Engineer: How does a small helical binder grip a surface where greasy side chains sit among amides and charges of both signs? The target is prefoldin subunit 1 from Micromonas.

Target sequence: MAASEESDAMKQFKELQSKYIETTQRNKRLKDIVLKSKQDIHRAALTGTELSNLPEDIPCYEPVGRSFIREPVATIMSKLQDTVKKAGEEIEKAEGQSVHLQKVLNETETNIRELLAANPGLQEELMKNGYVQ

Starting minibinder: SLREAIARLLEEYRRLKESGASQEALQRVLDELAQKLIVVMFVDRPPGMSEEDFERLLQAAREARQVIQDAEEEAEESQ

A model of the two together, with the target as the first chain:
């Protein structure tokens, strides 16, 4: 069935194309979160190693806004451990979501290939037209 | 043709960037390039197209991919 407008196959392709682009962008954001969280863990580990070499009574300062507050080493170590735990949870969550999104991308890719194989006129139209939108 | 559309979009992006166009205008061109790249990713060489013409399409797509990657890196640097 041909309409005076866009064919059903072209509508389906545009939907799959949009889904592919959107899913790719979401997956990229998740990978950025994982990278940043891994950097947070790395920094926390370096700081914790340095603090573990200091006497427990040595004054330490941490930023609070534009200022610093003196904290016991044990409190700073506890905060570092909490940071590592939270970053690890964020990584696990983001990686789980990324695995799911990769499955969606693979399915979308398969659907695009099947759509093109079933509709040779669609491929010809896509190659001929540069889309005026 | 698809190659010609990609070439026009690449030229438009360059022109807009050199003229200091808004980020919104630049992003609209990048979005159109991304849409064209999805097409190139999944099409086979048509029977009526020479290998030379198809290779020209693939080259334009590679350039478009690089332009998008460079734009993403610039955005990350400004964060």
């Amino acid at each position: 069935m041909a309409a005076s407008e866009e064919s059903d196959a072209m509508k389906q392709f545009k939907e799959l194309q949009s889904k592919y682009i959107e899913t790719t962008q979401r997956n990229k954001r998740l990978k950025d979160i994982v990278l940043k969280s891994k950097q947070d863990i790395h920094r926390a580990a370096l700081t914790g190693t340095e603090l573990s070499n200091l006497p427990e009574d040595i004054p330490c300062y941490e930023p609070v806004g534009r200022s610093f507050i003196r904290e016991p080493v044990a409190t700073i170590m506890s905060k570092l451990q909490d940071t590592v735990k939270k970053a690890g949870e964020e990584i696990e969550k983001a990686e789980g979501q990324s695995v799911h999104l990769q499955k969606v991308l693979n399915e979308t890719e398969t659907n695009i290939r099947e759509l093109l194989a079933a509709n040779p006129g669609l491929q010809e139209e896509l190659m001929k037209n540069g889309y005026v939108q | 043709s698809l190659r010609e559309a990609i070439a026009r979009l690449l030229e438009e992006y360059r022109r807009l960037k050199e003229s200091g166009a808004s980020q919104e205008a630049l992003q609209r061109v990048l979005d159109e390039l991304a849409q064209k790249l999805i097409v190139v990713m999944f099409v086979d060489r048509p029977p009526g197209m020479s290998e030379e013409d198809f290779e020209r399409l693939l080259q334009a797509a590679r350039e478009a991919r690089q332009v998008i990657q460079d734009a993403e890196e610039e955005a990350e640097e400004s964060q």

Analyst: It has to cover the nonpolar patches without stranding polar groups away from water. The binder's second helix lays I38, V39 and F42 against the target's helices, while V43 and P46 in the following loop meet target M127. All structures and binding effects here are computed, and none has been measured. Each step is compared with the template, the best design so far.

Engineer: If V39T/F42L/V43E goes into the binder, is the complex more or less stable?

Analyst: Far less stable, by prediction. In the template, V39 touches target F13 and L126, F42 lies against target E109, I112 and R113, and V43 meets target Q123 and M127. The variant has no reliable placement. Added polarity and the lost ring may both hurt, but their effects cannot be separated.

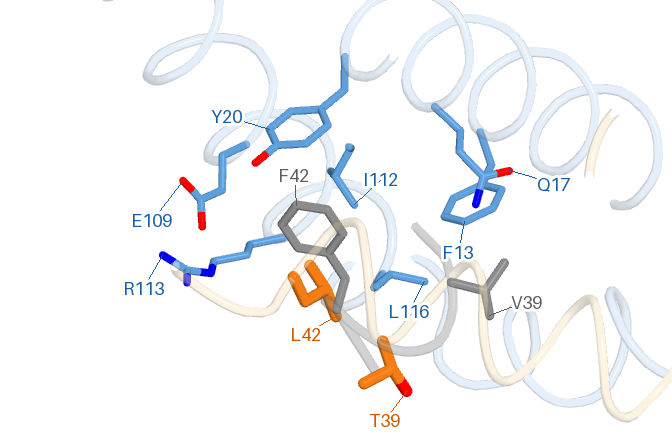
F42L and V39T near target F13, I112 and R113, with old side chains gray, new ones orange and target residues blue. Dashes in these pictures mark polar contacts in a single prediction; the discussion ignores those that don't recur across predictions.

Engineer: Does V43F/P46F make the binder less effective?

Analyst: Yes, predicted binding is much weaker. Both loop residues originally rest on target M127, and no dependable pose remains. The rings may crowd that spot, or losing proline may loosen the loop.

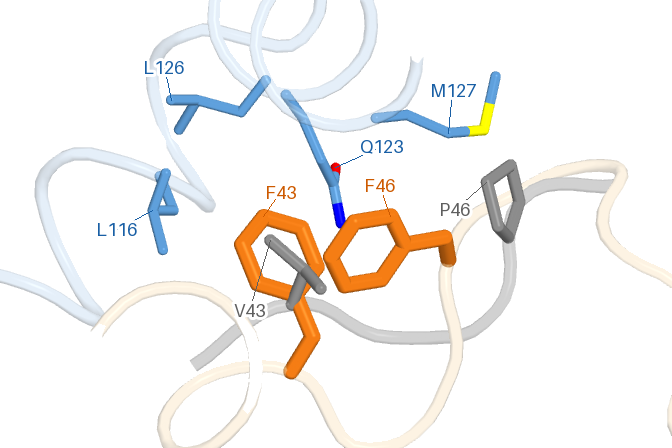
V43F and P46F beside target Q123, L126 and M127.

Engineer: Is binding enhanced by I38P/P46E/F54L?

Analyst: No, it is predicted to fall sharply. Binder I38 covers target Q17, Y20 and I21, P46 touches target M127, and F54 has no steady partner on the target. The variant's position is uncertain. Proline disrupting the second helix is one plausible cause.

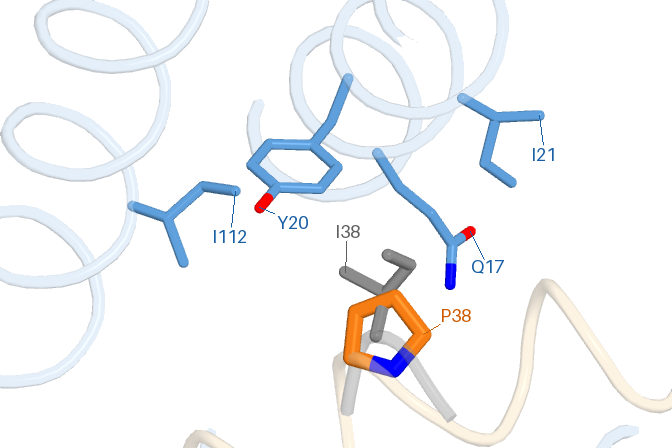
I38P, overlaid on the earlier design's pose, near target Q17, Y20 and I21.

Engineer: Would K36E/V39T leave the complex more or less stable?

Analyst: Less stable in the model, with no clear docking arrangement. Binder K36 starts against target Y131, and glutamate reverses its charge. Threonine keeps valine's shape but brings a hydroxyl to the greasy patch at target F13 and L126. Either could be costly.

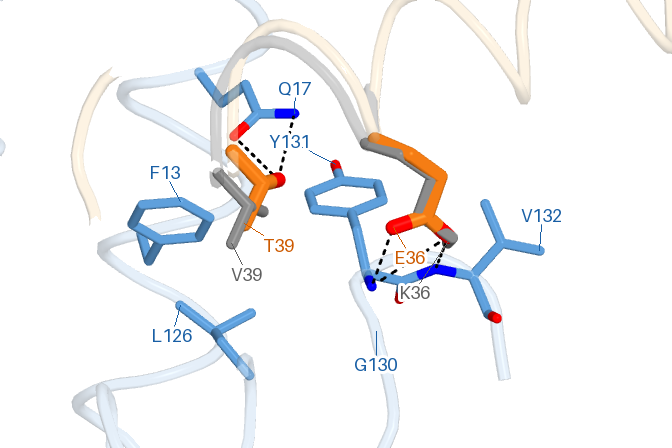
K36E and V39T near target F13, L126 and Y131.

Engineer: Does V39L/F54M render the binder less effective?

Analyst: Yes, far less, according to the prediction, and the pose is unresolved. Leucine is still nonpolar, so the space by target F13 and L126 may be selective for shape. However, replacing binder F54 could also disturb the binder's own fold.

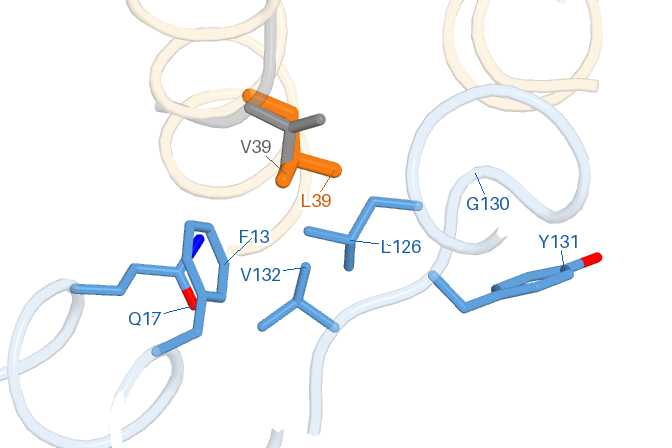
V39L beside target F13, L126 and Y131.

Engineer: Does A5H/E32S/V43T enhance binding?

Analyst: No, modeled binding is diminished. Binder H5 keeps the contact with target G130 and adds a hydrogen bond to the target's N129 backbone, while position 32 stays unengaged. T43 retains target Q123 and M127 and adds L116, and binder Q35 reaches target I21. These gains don't explain the loss, though burying threonine's hydroxyl might.

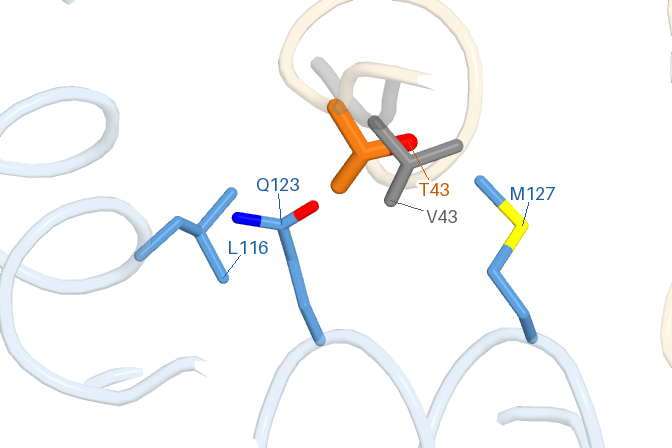
V43T among target L116, Q123 and M127.

Engineer: With D31L in the binder, is the complex more or less stable?

Analyst: More stable, as computed. The aspartate, on the second helix, has no lasting target contact, whereas leucine settles against target I21. That probably extends the nonpolar interface. D31L enters the template.

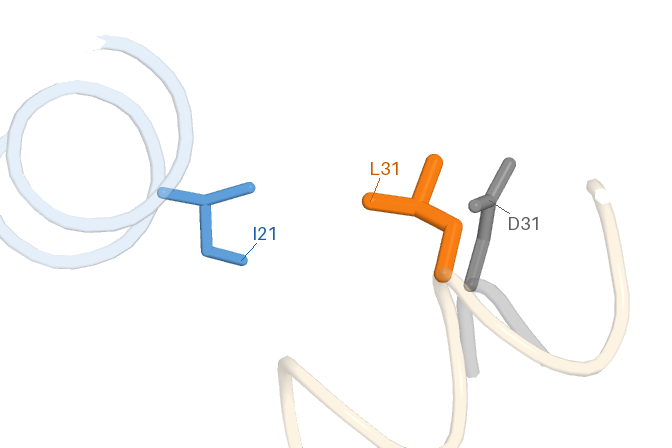
D31L next to target I21.

Engineer: Does E32Q/A34R make binding less effective?

Analyst: No, it is predicted to be more effective, and both mutations carry forward. Binder A34 only grazes target I21, while arginine lies against it, presumably using its hydrocarbon stem. Q32 still lacks a steady partner, and binder D44 loses its backbone hydrogen bond to target Q123. Better packing or reduced negative charge could account for the gain.

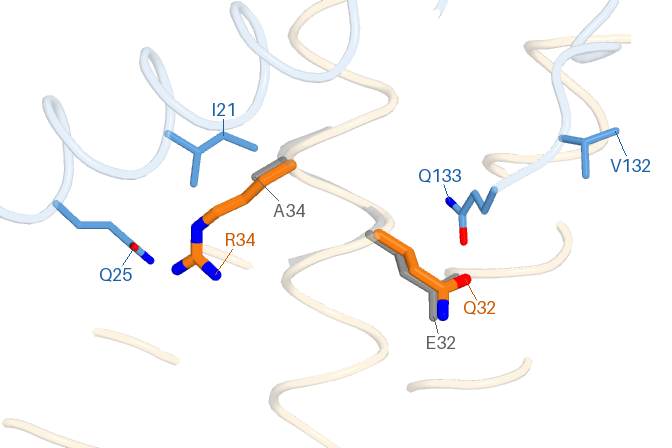
A34R and E32Q near target I21, Q25 and V132.

Engineer: Is binding enhanced by K36H/I38V?

Analyst: No, it is essentially unaltered in the model, so the template stays. Binder K36, now hydrogen-bonded to target N129, gives way to a histidine that bonds to the target's G130 backbone. V38 reaches target Q17, Y20 and I21 just as isoleucine does, and binder Q35 adds a contact with that I21.

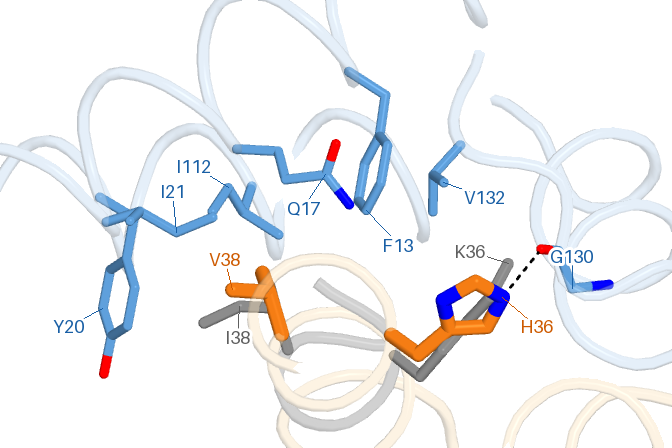
I38V and K36H near target Q17, Y20, I21 and G130.

Engineer: Would R34A/I38V raise or lower the complex's stability?

Analyst: Predicted stability is about equal, and neither mutation is kept. Here even alanine reaches target I21, V38 preserves isoleucine's partners, binder Q35 also meets target I21, and D44 regains its backbone bond to target Q123. Arginine therefore seems dispensable in this setting.

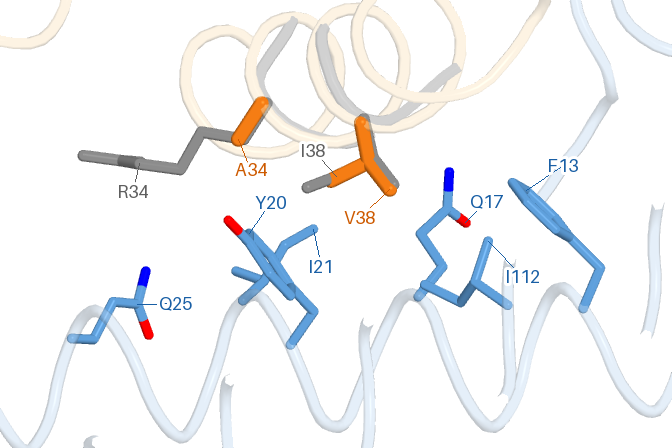
I38V and R34A near target Y20, I21 and Q25.

Engineer: Is the binder less effective with A5S/E76L?

Analyst: No, it is expected to be about as effective, and the template stands. Binder A5 rests on target N129, which serine hardly reaches. On the third helix, E76 forms a salt bridge with target K28 but sits near the negative target D32. Leucine simply touches that aspartate, so losing both attraction and repulsion may even out.

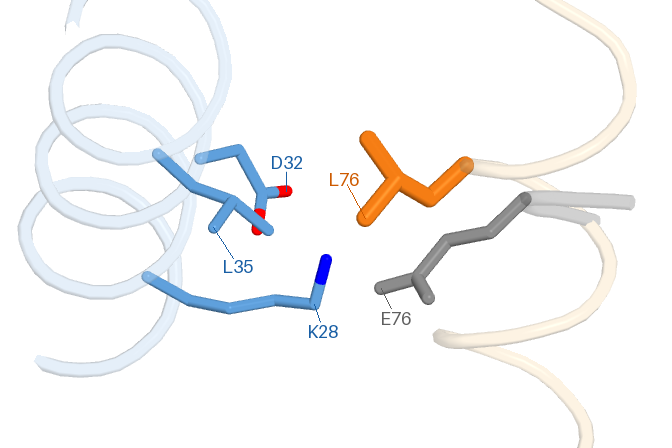
E76L beside target K28 and D32.

Engineer: Does K36S/D44R/E76K enhance binding?

Analyst: Yes, predicted binding is enhanced, and all three join the template. Binder K76 forms a salt bridge with target D32, while binder E72 takes over target K28. S36 gives up the bond to target N129 and only brushes G130 and Y131, and binder Q32 now rests on that tyrosine. R44 makes a backbone hydrogen bond to target Q123, which D44 scarcely touches. Charge matching is an appealing explanation, but this step doesn't isolate it.

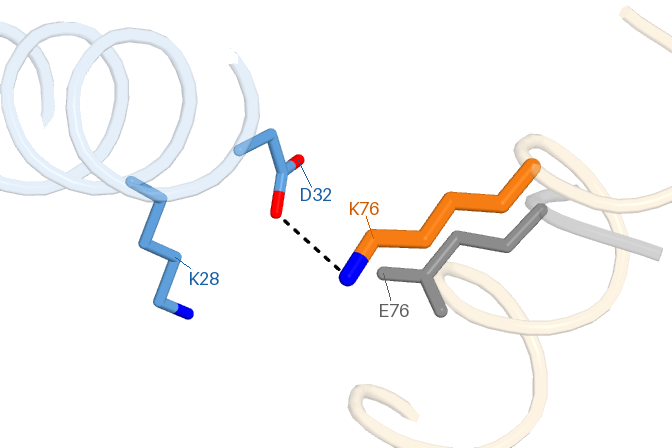
E76K beside target K28 and D32.

Engineer: If A5V/E18A/I38V goes in, is the complex more or less stable?

Analyst: About equally stable by prediction, so nothing carries forward. Binder position 5 still touches target G130, 18 stays off the interface, and 38 keeps its partners. Binder F42 gains target Y20, while Q32 loses target Y131.

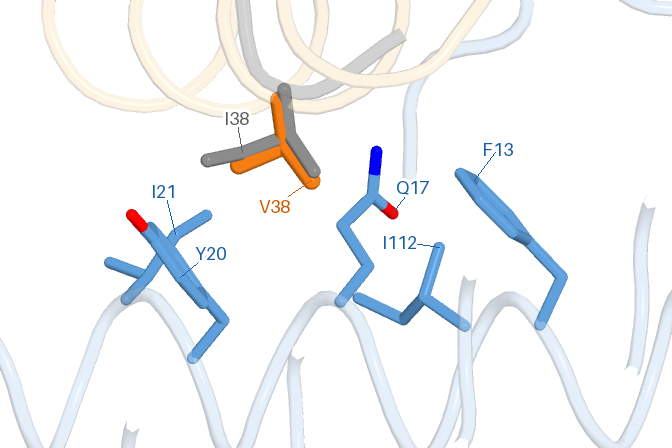
I38V near target Q17, Y20 and I21.

Engineer: Does A5V/M41K weaken the binder?

Analyst: No, computed binding is comparable, and the template is unchanged. Valine meets target G130 as alanine does, and lysine replaces methionine against target Y20. Its long carbon chain may be an adequate substitute.

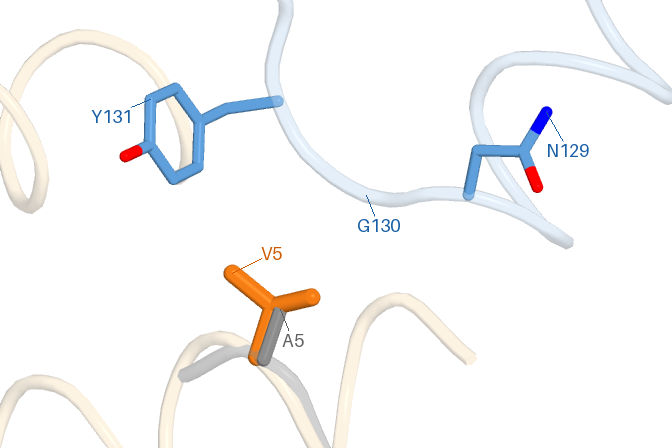
A5V near target N129, G130 and Y131.

Engineer: Is binding enhanced by Q35L/V43L/K76H?

Analyst: No, it is greatly diminished in the model. Binder L35 keeps the backbone bond to target Q17 and gains I21, but loses glutamine's packing and hydrogen bond with target V132. H76 loses the salt bridge to target D32, and binder Q32 trades target Y131 for a bond to the Q133 backbone. L43 keeps valine's partners, though it may fit differently. The lost polar pairings are plausible causes.

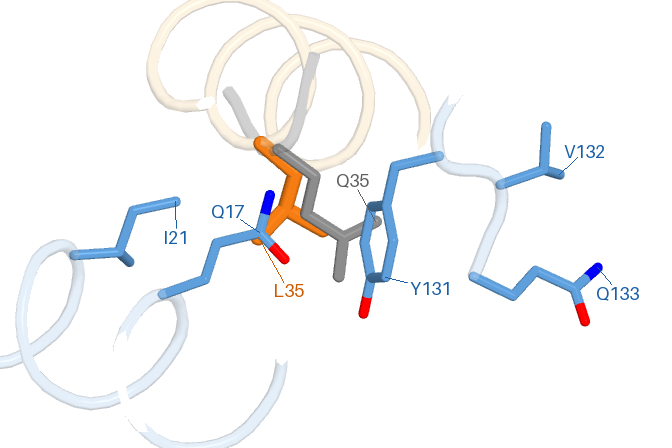
Q35L among target Q17, I21 and V132.

Engineer: Would F42S make the complex more or less stable?

Analyst: Far less stable, the prediction says. The ring spans target E109, I112 and R113, while serine only skims I112, R113 and L116. Binder R34 also loses target I21, and Q32 shifts from target Y131 to V132. As a lone mutation, this points directly to F42 as an anchor, probably through nonpolar burial.

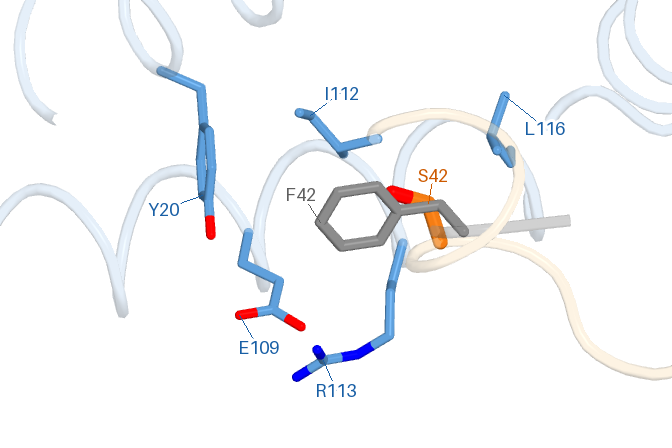
F42S facing target E109, I112, R113 and L116.

Engineer: Does M41F/F42Y render the binder less effective?

Analyst: Yes, predicted binding drops steeply. Binder F41 loses methionine's contact with target Y20. Y42 keeps phenylalanine's partners and both touches and hydrogen-bonds to target Y20, while V43 gains target L116. The contacts don't readily explain so large a drop. The hydroxyl may be costly to bury, or F41 may fit poorly.

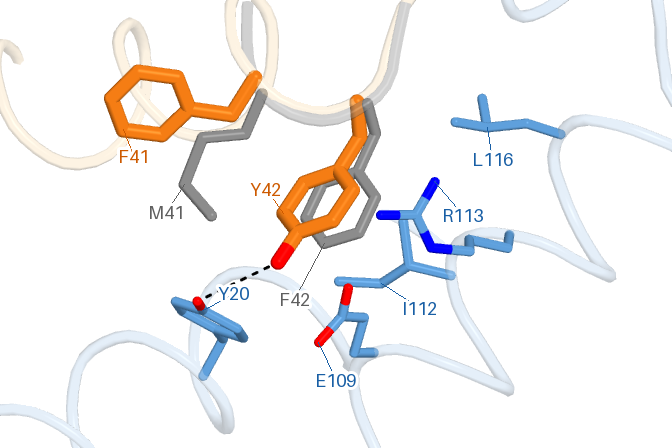
F42Y and M41F near target Y20, E109 and I112.

Engineer: Does I38V/R65K enhance binding?

Analyst: No, modeled binding is essentially unaltered, and the template stays. V38 again covers target Q17, Y20 and I21, and binder position 65 has no steady target contact either way. Binder R34 picks up target Q25 without evident benefit.

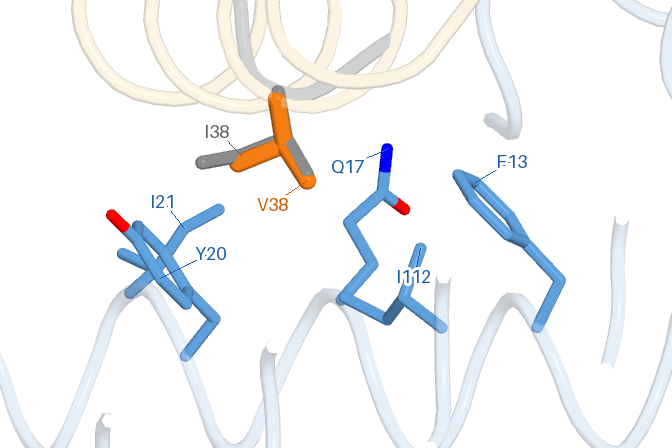
I38V beside target Q17, Y20 and I21.

Engineer: Which design is best overall?

Analyst: The one carrying D31L/E32Q/A34R/K36S/D44R/E76K, which is predicted to bind far better than the start, with a confidently modeled interface.

Final sequence: SLREAIARLLEEYRRLKESGASQEALQRVLLQLRQSLIVVMFVRRPPGMSEEDFERLLQAAREARQVIQDAEEEAKESQ

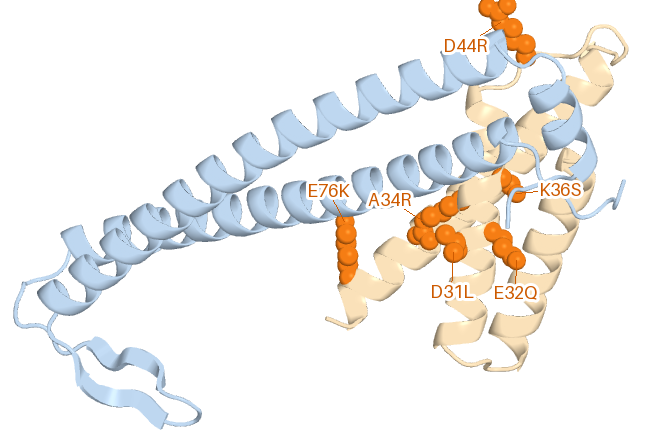
The final complex, with the target pale blue, the binder pale orange and side chains that differ from the start as orange spheres.

Engineer: What does this target want from a binder?

Analyst: The predictions favor a closely fitted nonpolar center on the binder: phenylalanine at 42 against target I112, valine at 39 against target F13 and L126, and valine at 43 against target M127. Position 38 accepts isoleucine or valine, and leucine at 31 helps cover target I21. Around that center they favor matched polar groups, with binder Q35 bonding to the target's V132 backbone, K76 facing target D32 and E72 facing target K28.

They argue against shrinking binder position 42 to serine. Less firmly, since these mutations come in combinations, they disfavor polar or larger residues at 39 and 43, leucine or tyrosine at 42, replacing P46, and proline within the second helix.